# Side-chain replacements in an antibody Fv designed against a putative quinol monooxygenase

The target is a putative quinol monooxygenase from Acetobacter sicerae.

Target sequence: MSQIEVVAIVKVKPGKGDEAAAAMKACVVPSRAEATNHAYTPFRDLDAPETLVFIERWESRQALQDHLETSHFKNMAAILEPLLATPIEIHILQPV

Starting Fv, with heavy (H:) and light (L:) chains each numbered sequentially: VH: EVQLQQSGPELVKPGASVKISCKASGYLGDLTYINWMKQSPEKSLEWIGEILTLNGKTTDNQKFKAKATLTVDKSSSTAYMQLKSLTSEDSAVYYCARADGFYWGQGTSVTVSS VL: DIVLTQSPASLAVSLGQRATISCRASESLLDFGINYLQWYQQKPGQPPKVLIYAASNLHSGVPARFSGSGSGTDFSLNIHPVEEDDIAMYFCQQALSKVHTFGGGTKLEIK

In silico complex, binder last:
């Protein structure tokens, strides 16, 4: 079993950082309640207030897929969509 | 500002297949779900299924699993729905939508007549 | 599948008055503090347009005379004051379960 680390980078339009942060924060508790989640935390870039980042750990690629199918993820993604300056970047990572 | 442009109306015979396109005006990101709905002439709405742009994974309404096949081509920002073995019961307006229904295409009318 | 029952099926309201449309779910739509219910308006020849998400949040650009309320299994859409532009079909939709479902619709007319 290989756990995976996930970094998701959310860049939003000027002035939309707080709105995006609120939507991301609302997704934390239900995501951490998924049995296969090991970490799920949103951050804001200290030097770029419209750049937000999720740092996540999941049990597997399938666990991430299952997370992307949840209502709480889809709700957050729908709220974020009009706020985005660029498409969300997702990086699925392993330790080096 | 995202717009979804669907392909034009289809008039087809029973037993045929059609492939409806749904093109986004901008780049589809990796974490976008494209949803598909059927609206019958009586105006009732049914959810057919959805497809994730990241990897083409679908979640299908079992009622439509044998009828509809969903695909997405990220390079062209276009989602597709193929309907097969058409009968008169498949005559409807079909919609694509994204962002959990915040943005809808204009609809594609499919008429199945003998 | 979660069944959504809308009432009434048809509603005629005088200009300036209040229209109230009900949506009842066969199972609770509340999960982790969020009600997964949306309201749509559909005018003839047009696709549905979202009015309300998460039961009570007004979508950007939607007039404040629209409001949503309720939680769990019982939800309402209110339009006050009703204007001529509000003649349309209205649908509720749930997105809590894997298979999304819609209410049967309510036709609003001005009398």
């Amino acid at each position: 079993m290989s756990q995976i680390e996930v970094v998701a980078i959310v860049k939003v339009k000027p002035g939309k950082g707080d709105e995006a942060a609120a939507a991301m924060k609302a997704c934390v508790v239900p995501s951490r309640a998924e049995a296969t989640n090991h970490a799920y935390t949103p951050f804001r870039d200290l030097d770029a207030p419209e750049t937000l980042v999720f740092i996540e750990r999941w049990e597997s690629r399938q666990a991430l897929q299952d997370h992307l199918e949840t209502s709480h993820f889809k709700n957050m993604a729908a709220i974020l969509e009009p706020l985005l300056a660029t498409p969300i970047e997702i990086h699925i990572l392993q330790p080096v | 500002e995202v717009q979804l442009q669907q392909s034009g109306p289809e008039l087809v015979k029973p037993g045929a297949s059609v492939k409806i396109s749904c093109k986004a005006s901008g780049y589809l990101g990796d974490l976008t779900y494209i949803n598909w709905m059927k609206q019958s002439p009586e105006k009732s709405l049914e959810w057919i299924g959805e497809i994730l742009t990241l990897n083409g994974k679908t979640t299908d309404n079992q009622k439509f699993k044998a009828k509809a096949t969903l695909t997405v081509d990220k390079s062209s920002s276009t989602a597709y729905m193929q309907l097969k073995s058409l009968t008169s019961e498949d005559s409807a307006v079909y919609y694509c939508a994204r962002a959990d229904g915040f943005y809808w295409g204009q609809g594609t009318s499919v008429t199945v007549s003998s | 599948d979660i069944v959504l029952t809308q009432s009434p099926a048809s509603l005629a309201v005088s200009l300036g008055q209040r229209a109230t449309i009900s949506c009842r779910a066969s199972e609770s739509l509340l999960d982790f503090g969020i009600n997964y219910l949306q309201w749509y308006q559909q005018k003839p020849g047009q696709p549905p347009k979202v009015l309300i998400y998460a039961a009570s949040n007004l979508h950007s650009g939607v007039p404040a005379r629209f409001s949503g309320s309720g939680s769990g299994t019982d939800f309402s859409l209110n339009i006050h004051p009703v204007e001529e532009d509000d003649i349309a079909m209205y649908f509720c939709q749930q997105a809590l379960s894997k298979v999304h479902t819609f209410g049967g619709g309510t036709k609003l007319e001005i009398k």

All structures and outcomes below are computational predictions, untested by experiment.

## Round 1: L:Ala95Leu

L:Ala95Leu is flagged for a large predicted loss of affinity relative to the starting design. The CDR-L3 alanine only grazes target Ser71, and with leucine the complex cannot be modelled reliably. So slight a contact does not explain the loss.

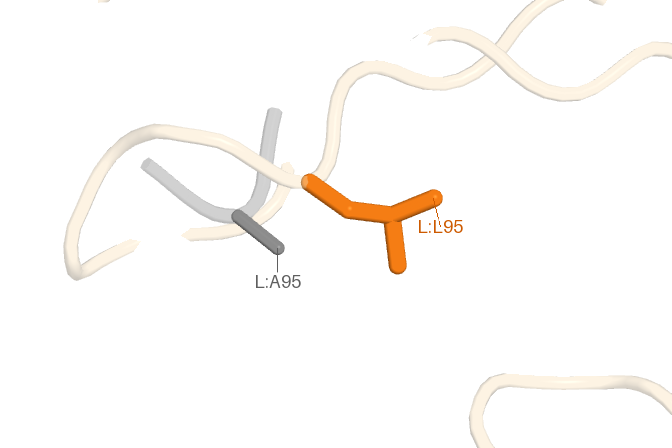
L:Ala95Leu, with the old side chain in gray and the new in orange; target residues, blue in close-ups, are too distant to appear. The close-ups each come from a single predicted structure, whose polar contacts are dashed; some don't hold up in repeat predictions, and the text doesn't count them.

## Round 2: H:Leu52Pro

In the H:Leu52Pro variant, predicted recognition of the target is much poorer. The CDR-H2 leucine rests against target Leu68, whereas the variant has no dependable binding mode. Proline probably shortens this hydrophobic reach and may also distort the loop backbone.

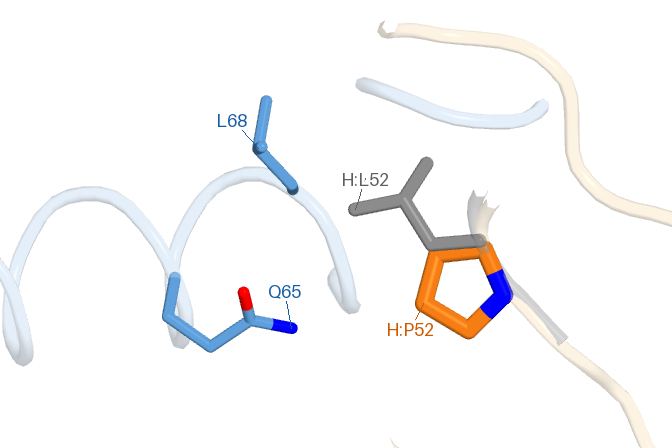
H:Leu52Pro overlaid on the earlier design's pose, with target Gln65 and Leu68.

## Round 3: H:Lys57Asp

Under H:Lys57Asp, interaction with the target is expected to be strongly disfavoured. This CDR-H2 lysine lies along target Gln65 and forms a salt bridge with Glu69. The variant's placement is uncertain, but aspartate would plausibly turn that attraction into repulsion.

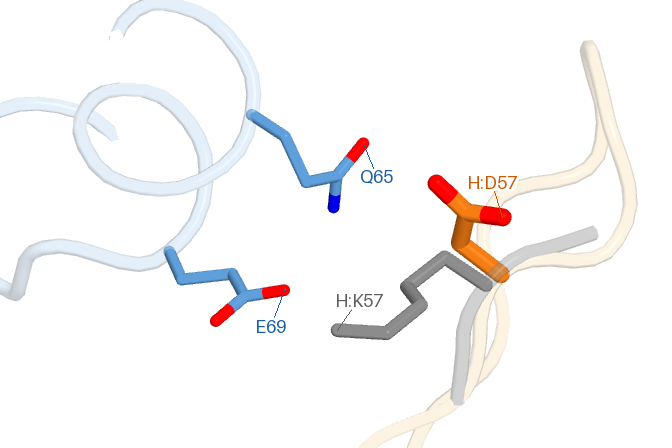
H:Lys57Asp overlaid on the earlier design's pose, with target Gln65 and Glu69.

## Round 4: L:Tyr36Trp

When L:Tyr36Trp is introduced, predicted binding is greatly weakened. The CDR-L1 tyrosine sits against the target's helical residues Ser71, His72 and Asn75. Tryptophan yields no reliable complex, perhaps because its larger ring system does not fit there.

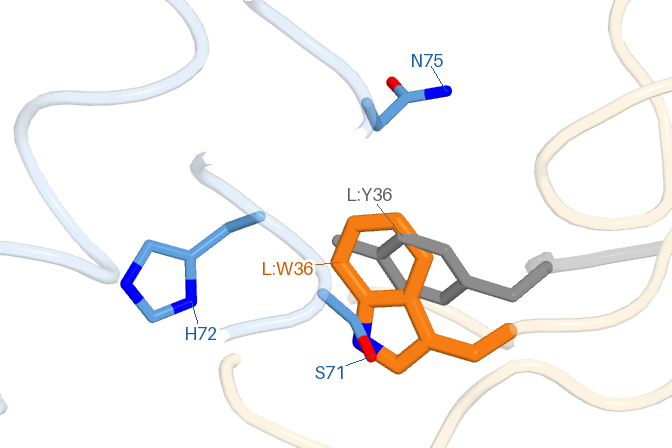
L:Tyr36Trp beside target Ser71, His72 and Asn75.

## Round 5: H:Lys57Asn

H:Lys57Asn is flagged for a predicted loss of affinity, and its binding mode is also unresolved. Asparagine lacks the length and charge with which lysine engages target Gln65 and Glu69. The loss is smaller than with aspartate, consistent with a neutral residue forfeiting the salt bridge without adding repulsion.

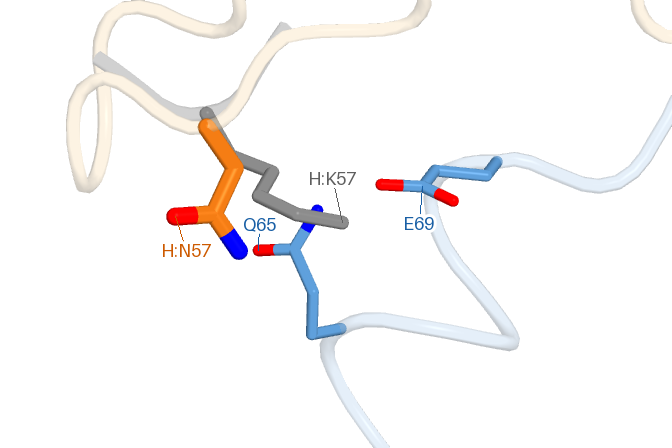
H:Lys57Asn beside target Gln65 and Glu69.

## Round 6: H:Tyr103Leu

In the H:Tyr103Leu variant, predicted recognition is better. The tyrosine, at the end of CDR-H3, leans on target Glu81, while leucine makes no persistent contact with the target. The contacts therefore do not account for the gain. This variant replaces the starting design as the running best.

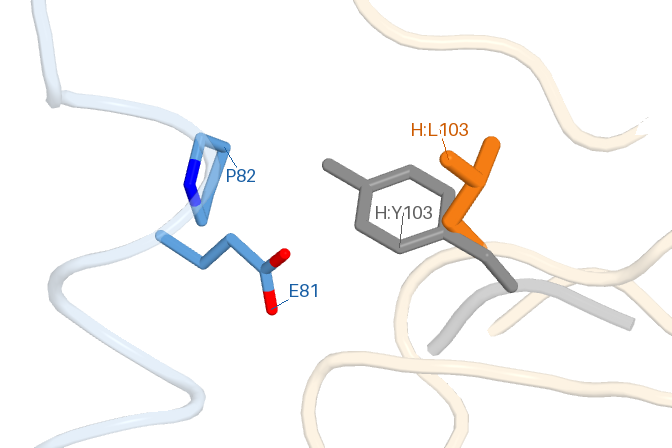
H:Tyr103Leu with target Glu81 and Pro82.

## Round 7: L:Phe32Gly

Under L:Phe32Gly, the modelled interaction is strongly disfavoured. The CDR-L1 phenylalanine covers a nonpolar helical patch formed by target Val29, Pro30 and Ala33. With glycine no trustworthy arrangement emerges, probably because the ring is an important hydrophobic anchor.

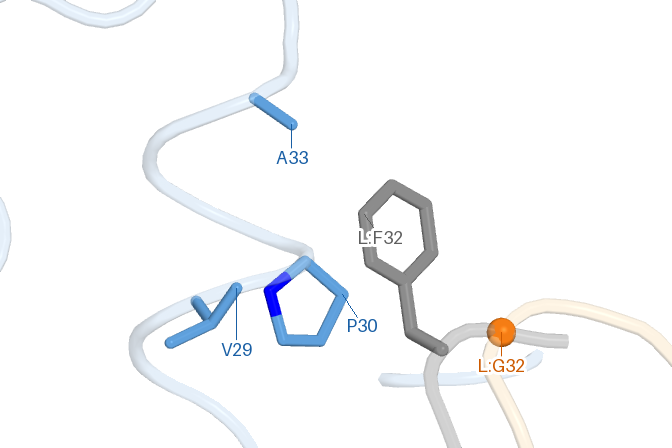
L:Phe32Gly opposite target Val29, Pro30 and Ala33.

## Round 8: H:Ala99Lys

When H:Ala99Lys is introduced into the running best, predicted binding falls sharply. The CDR-H3 alanine nestles against target Ala78 and Glu81, and its backbone hydrogen-bonds to Glu81. Although lysine could in principle pair with that glutamate, the variant cannot be placed reliably. The site likely lacks room for a long side chain.

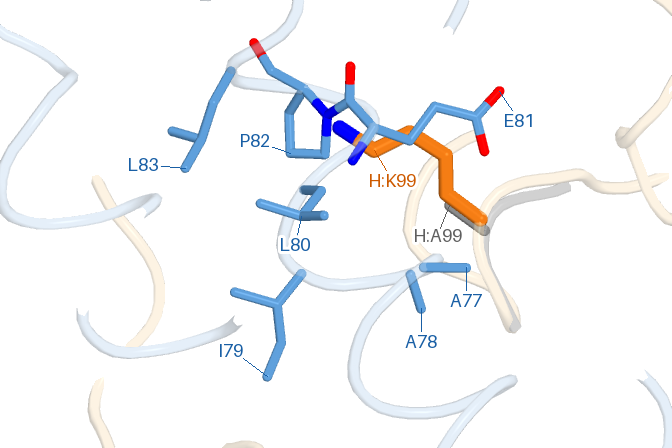
H:Ala99Lys overlaid on the earlier design's pose, with target Ala77 through Leu83.

## Round 9: H:Asp100Leu

H:Asp100Leu is flagged for a predicted gain in affinity. Both residues contact target Ala78 from CDR-H3, and neighbouring H:Ala99 loses its packing against Glu81. Leucine plausibly suits the alanine's methyl group better, since covering it with a carboxylate carries a desolvation cost. The replacement joins H:Tyr103Leu in the running best.

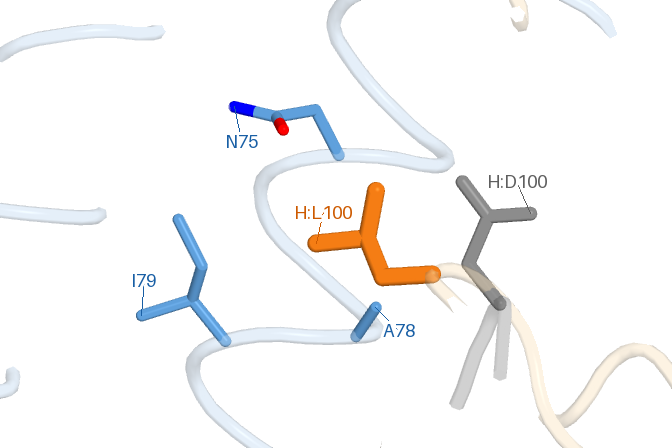
H:Asp100Leu with target Asn75, Ala78 and Ile79.

## Round 10: L:Phe32Leu

In the L:Phe32Leu variant, predicted recognition is poorer. Leucine keeps the contact with target Pro30 but gives up those with Val29 and Ala33. Hydrophobic character alone seems insufficient without the breadth of the ring.

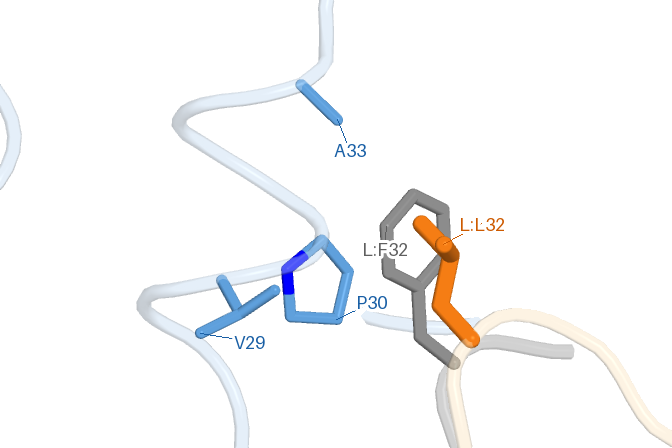
L:Phe32Leu opposite target Val29, Pro30 and Ala33.

## Round 11: H:Leu100Arg

Under H:Leu100Arg, interaction is expected to be heavily disfavoured. Arginine retains the contact with target Ala78 and extends to Lys74, bringing two positive side chains together. Meanwhile, H:Tyr33 loses its packing on target Leu68, and H:Phe102 its packing on Ala78. With aspartate also inferior to leucine, this position appears to prefer an uncharged, nonpolar residue.

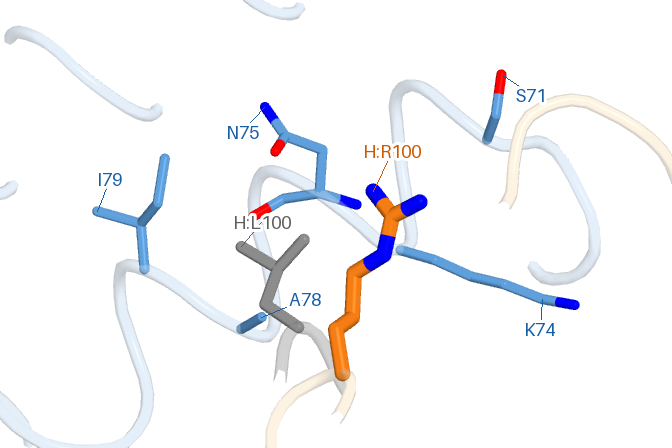
H:Leu100Arg with target Ser71, Lys74, Asn75, Ala78 and Ile79.

## Round 12: L:Phe32Lys

When L:Phe32Lys is introduced, predicted binding weakens. Of the three target residues under the ring, lysine reaches only Pro30. Hydrogen bonds appear elsewhere, from L:Tyr36 to the backbone of target His72 and from the backbones of L:Ala95 and L:Leu96 to target Ser71. They apparently fail to offset the lost nonpolar coverage.

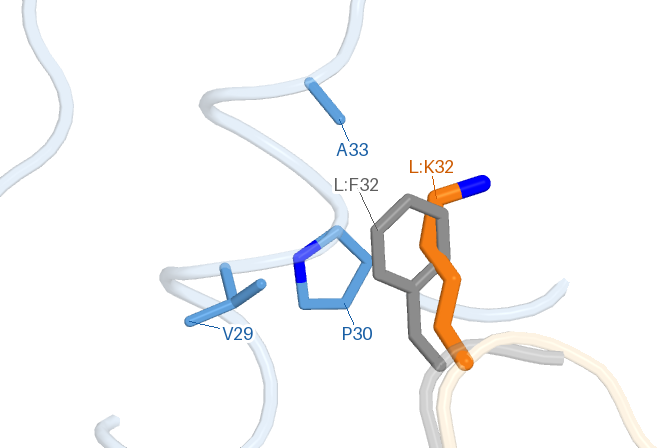
L:Phe32Lys opposite target Val29, Pro30 and Ala33.

## Round 13: L:Phe32Gly

L:Phe32Gly, now in the background carrying H:Asp100Leu, is flagged for a predicted loss of affinity, milder than in round 7. A complex can be modelled this time, and L:Tyr36 gains a hydrogen bond to the backbone of target His72. Glycine, however, keeps none of the ring's contacts with target Val29, Pro30 and Ala33.

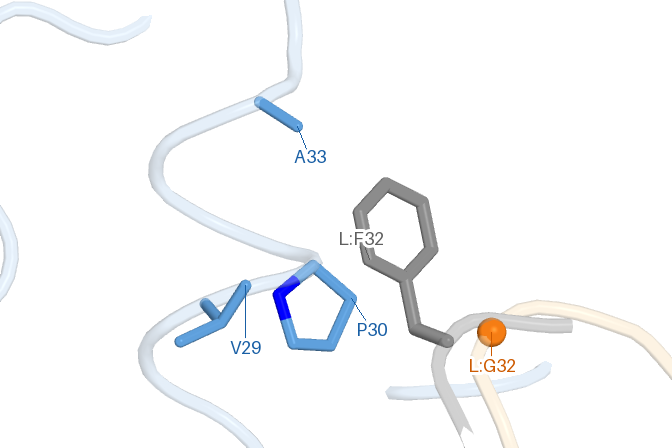
L:Phe32Gly with target Val29, Pro30 and Ala33.

## Round 14: L:Phe32Ala

In the L:Phe32Ala variant, modelled recognition is poorer. Alanine touches target Pro30 but reaches neither Val29 nor Ala33. Glycine, alanine, leucine and lysine all trail phenylalanine, suggesting that spanning the whole patch is what matters.

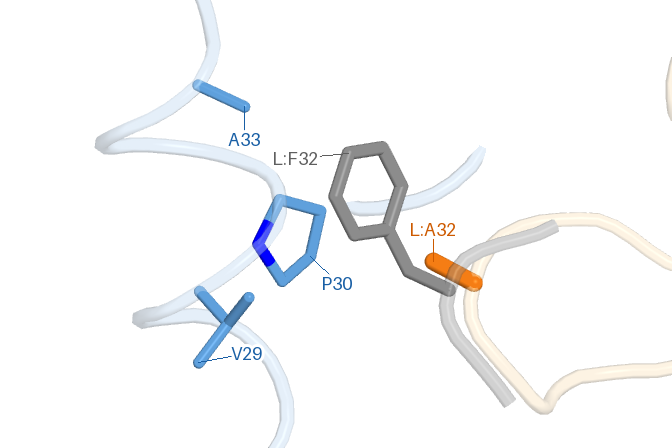
L:Phe32Ala opposite target Val29, Pro30 and Ala33.

## Round 15: L:Leu96Met

Under L:Leu96Met, the predicted interaction is essentially unaffected. The CDR-L3 leucine only brushes target Ser71. In the variant, the backbones of L:Met96 and L:Ala95 both hydrogen-bond to that serine without evident benefit. The two similarly sized nonpolar side chains seem interchangeable, and the running best keeps leucine.

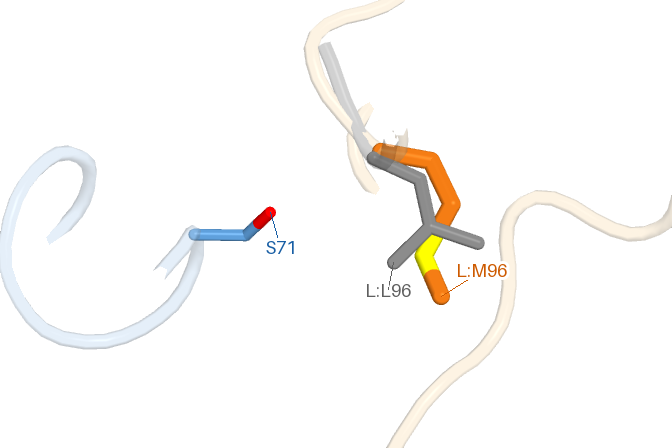
L:Leu96Met near target Ser71.

## Round 16: L:Tyr36Asn

When L:Tyr36Asn is introduced, computed binding is weakened. Tyrosine's packing against target Ser71 and Asn75 gives way to a hydrogen bond with Asn75, and H:Leu100 gains a contact with the same residue. Taken with the tryptophan result, this suggests that a ring of tyrosine's size fits better than a bulkier ring or a small amide.

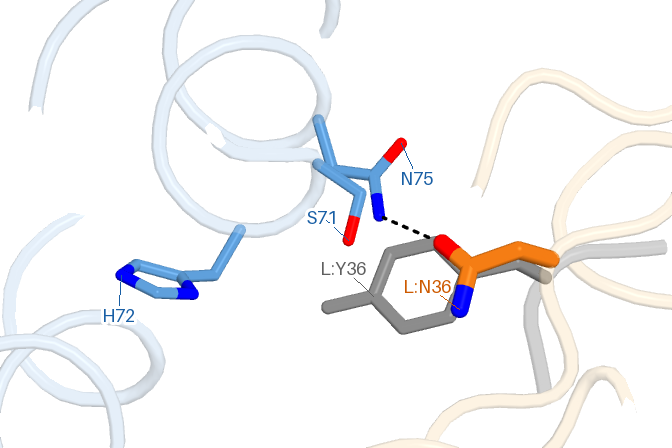
L:Tyr36Asn beside target Ser71, His72 and Asn75.

## Round 17: L:Ala95Leu

L:Ala95Leu, now combined with H:Asp100Leu/H:Tyr103Leu, is flagged for a predicted gain in affinity. Like alanine, leucine only skims target Ser71, while H:Phe102 loses contact with target Ala78 and L:Tyr53 with target Ile79. These contacts do not explain the gain. The reversal from round 1 suggests that the effect depends on the CDR-H3 background. The replacement is carried forward.

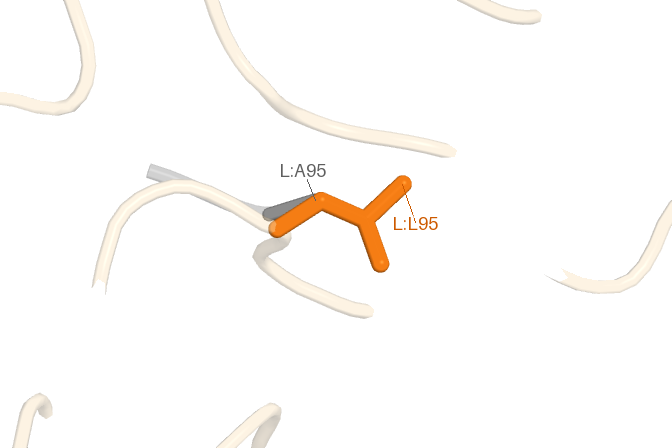
L:Ala95Leu, with no target residue near enough to be drawn.

## Final design

The best design overall is H:Asp100Leu/H:Tyr103Leu/L:Ala95Leu. It is predicted to bind far better than the starting Fv, with a confidently modelled interface.

Final sequence: VH: EVQLQQSGPELVKPGASVKISCKASGYLGDLTYINWMKQSPEKSLEWIGEILTLNGKTTDNQKFKAKATLTVDKSSSTAYMQLKSLTSEDSAVYYCARALGFLWGQGTSVTVSS VL: DIVLTQSPASLAVSLGQRATISCRASESLLDFGINYLQWYQQKPGQPPKVLIYAASNLHSGVPARFSGSGSGTDFSLNIHPVEEDDIAMYFCQQLLSKVHTFGGGTKLEIK

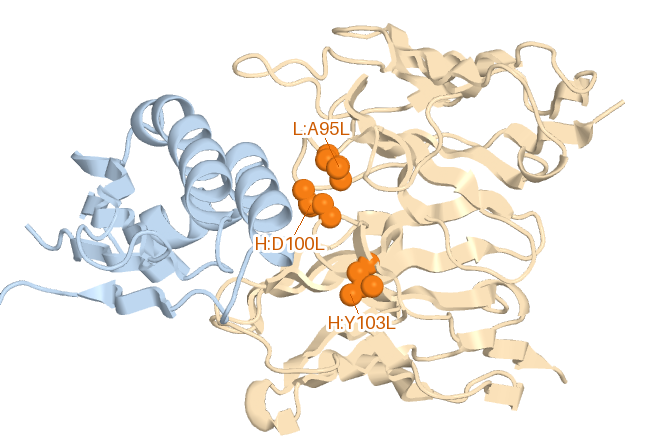
The final complex, with the target in pale blue, the binder in pale orange and side chains differing from the start as orange spheres.

## What the target wants from a binder

The predictions favor shape-matched nonpolar contacts on the target's helices. These call for a broad aromatic ring at L:32 over target Val29, Pro30 and Ala33, tyrosine at L:36 against Ser71 and Asn75, and leucine at H:52 against Leu68. In CDR-H3, they favor a small residue at H:99 beside target Ala78 and Glu81, and leucine at H:100 against Lys74 and Ala78. Leucine is also preferred at H:103 and, in the improved background, at L:95, although direct contacts explain neither preference.

A long, positive side chain is favored at H:57, opposite target Glu69. The final model also contains salt bridges from H:Glu50 to target Lys74, H:Arg98 to Glu81 and L:Lys98 to Glu69, and hydrogen bonds from H:Tyr33 to the backbone of target Leu68 and H:Asn55 to Gln65. H:Leu31 lies against target Leu68, Phe73, Ile88 and Ile90, with H:Tyr27 on Pro87 and H:Asp30 on Ile90. Apart from H:57, none of these positions is varied, so their individual contributions are untested.

The predictions disfavor losing the ring at L:32, tryptophan or asparagine at L:36, proline at H:52, short neutral or acidic residues at H:57, lysine at H:99 and charge at H:100. Added hydrogen bonds do not appear to compensate for lost packing, and a replacement disfavored in one background can be favored in another.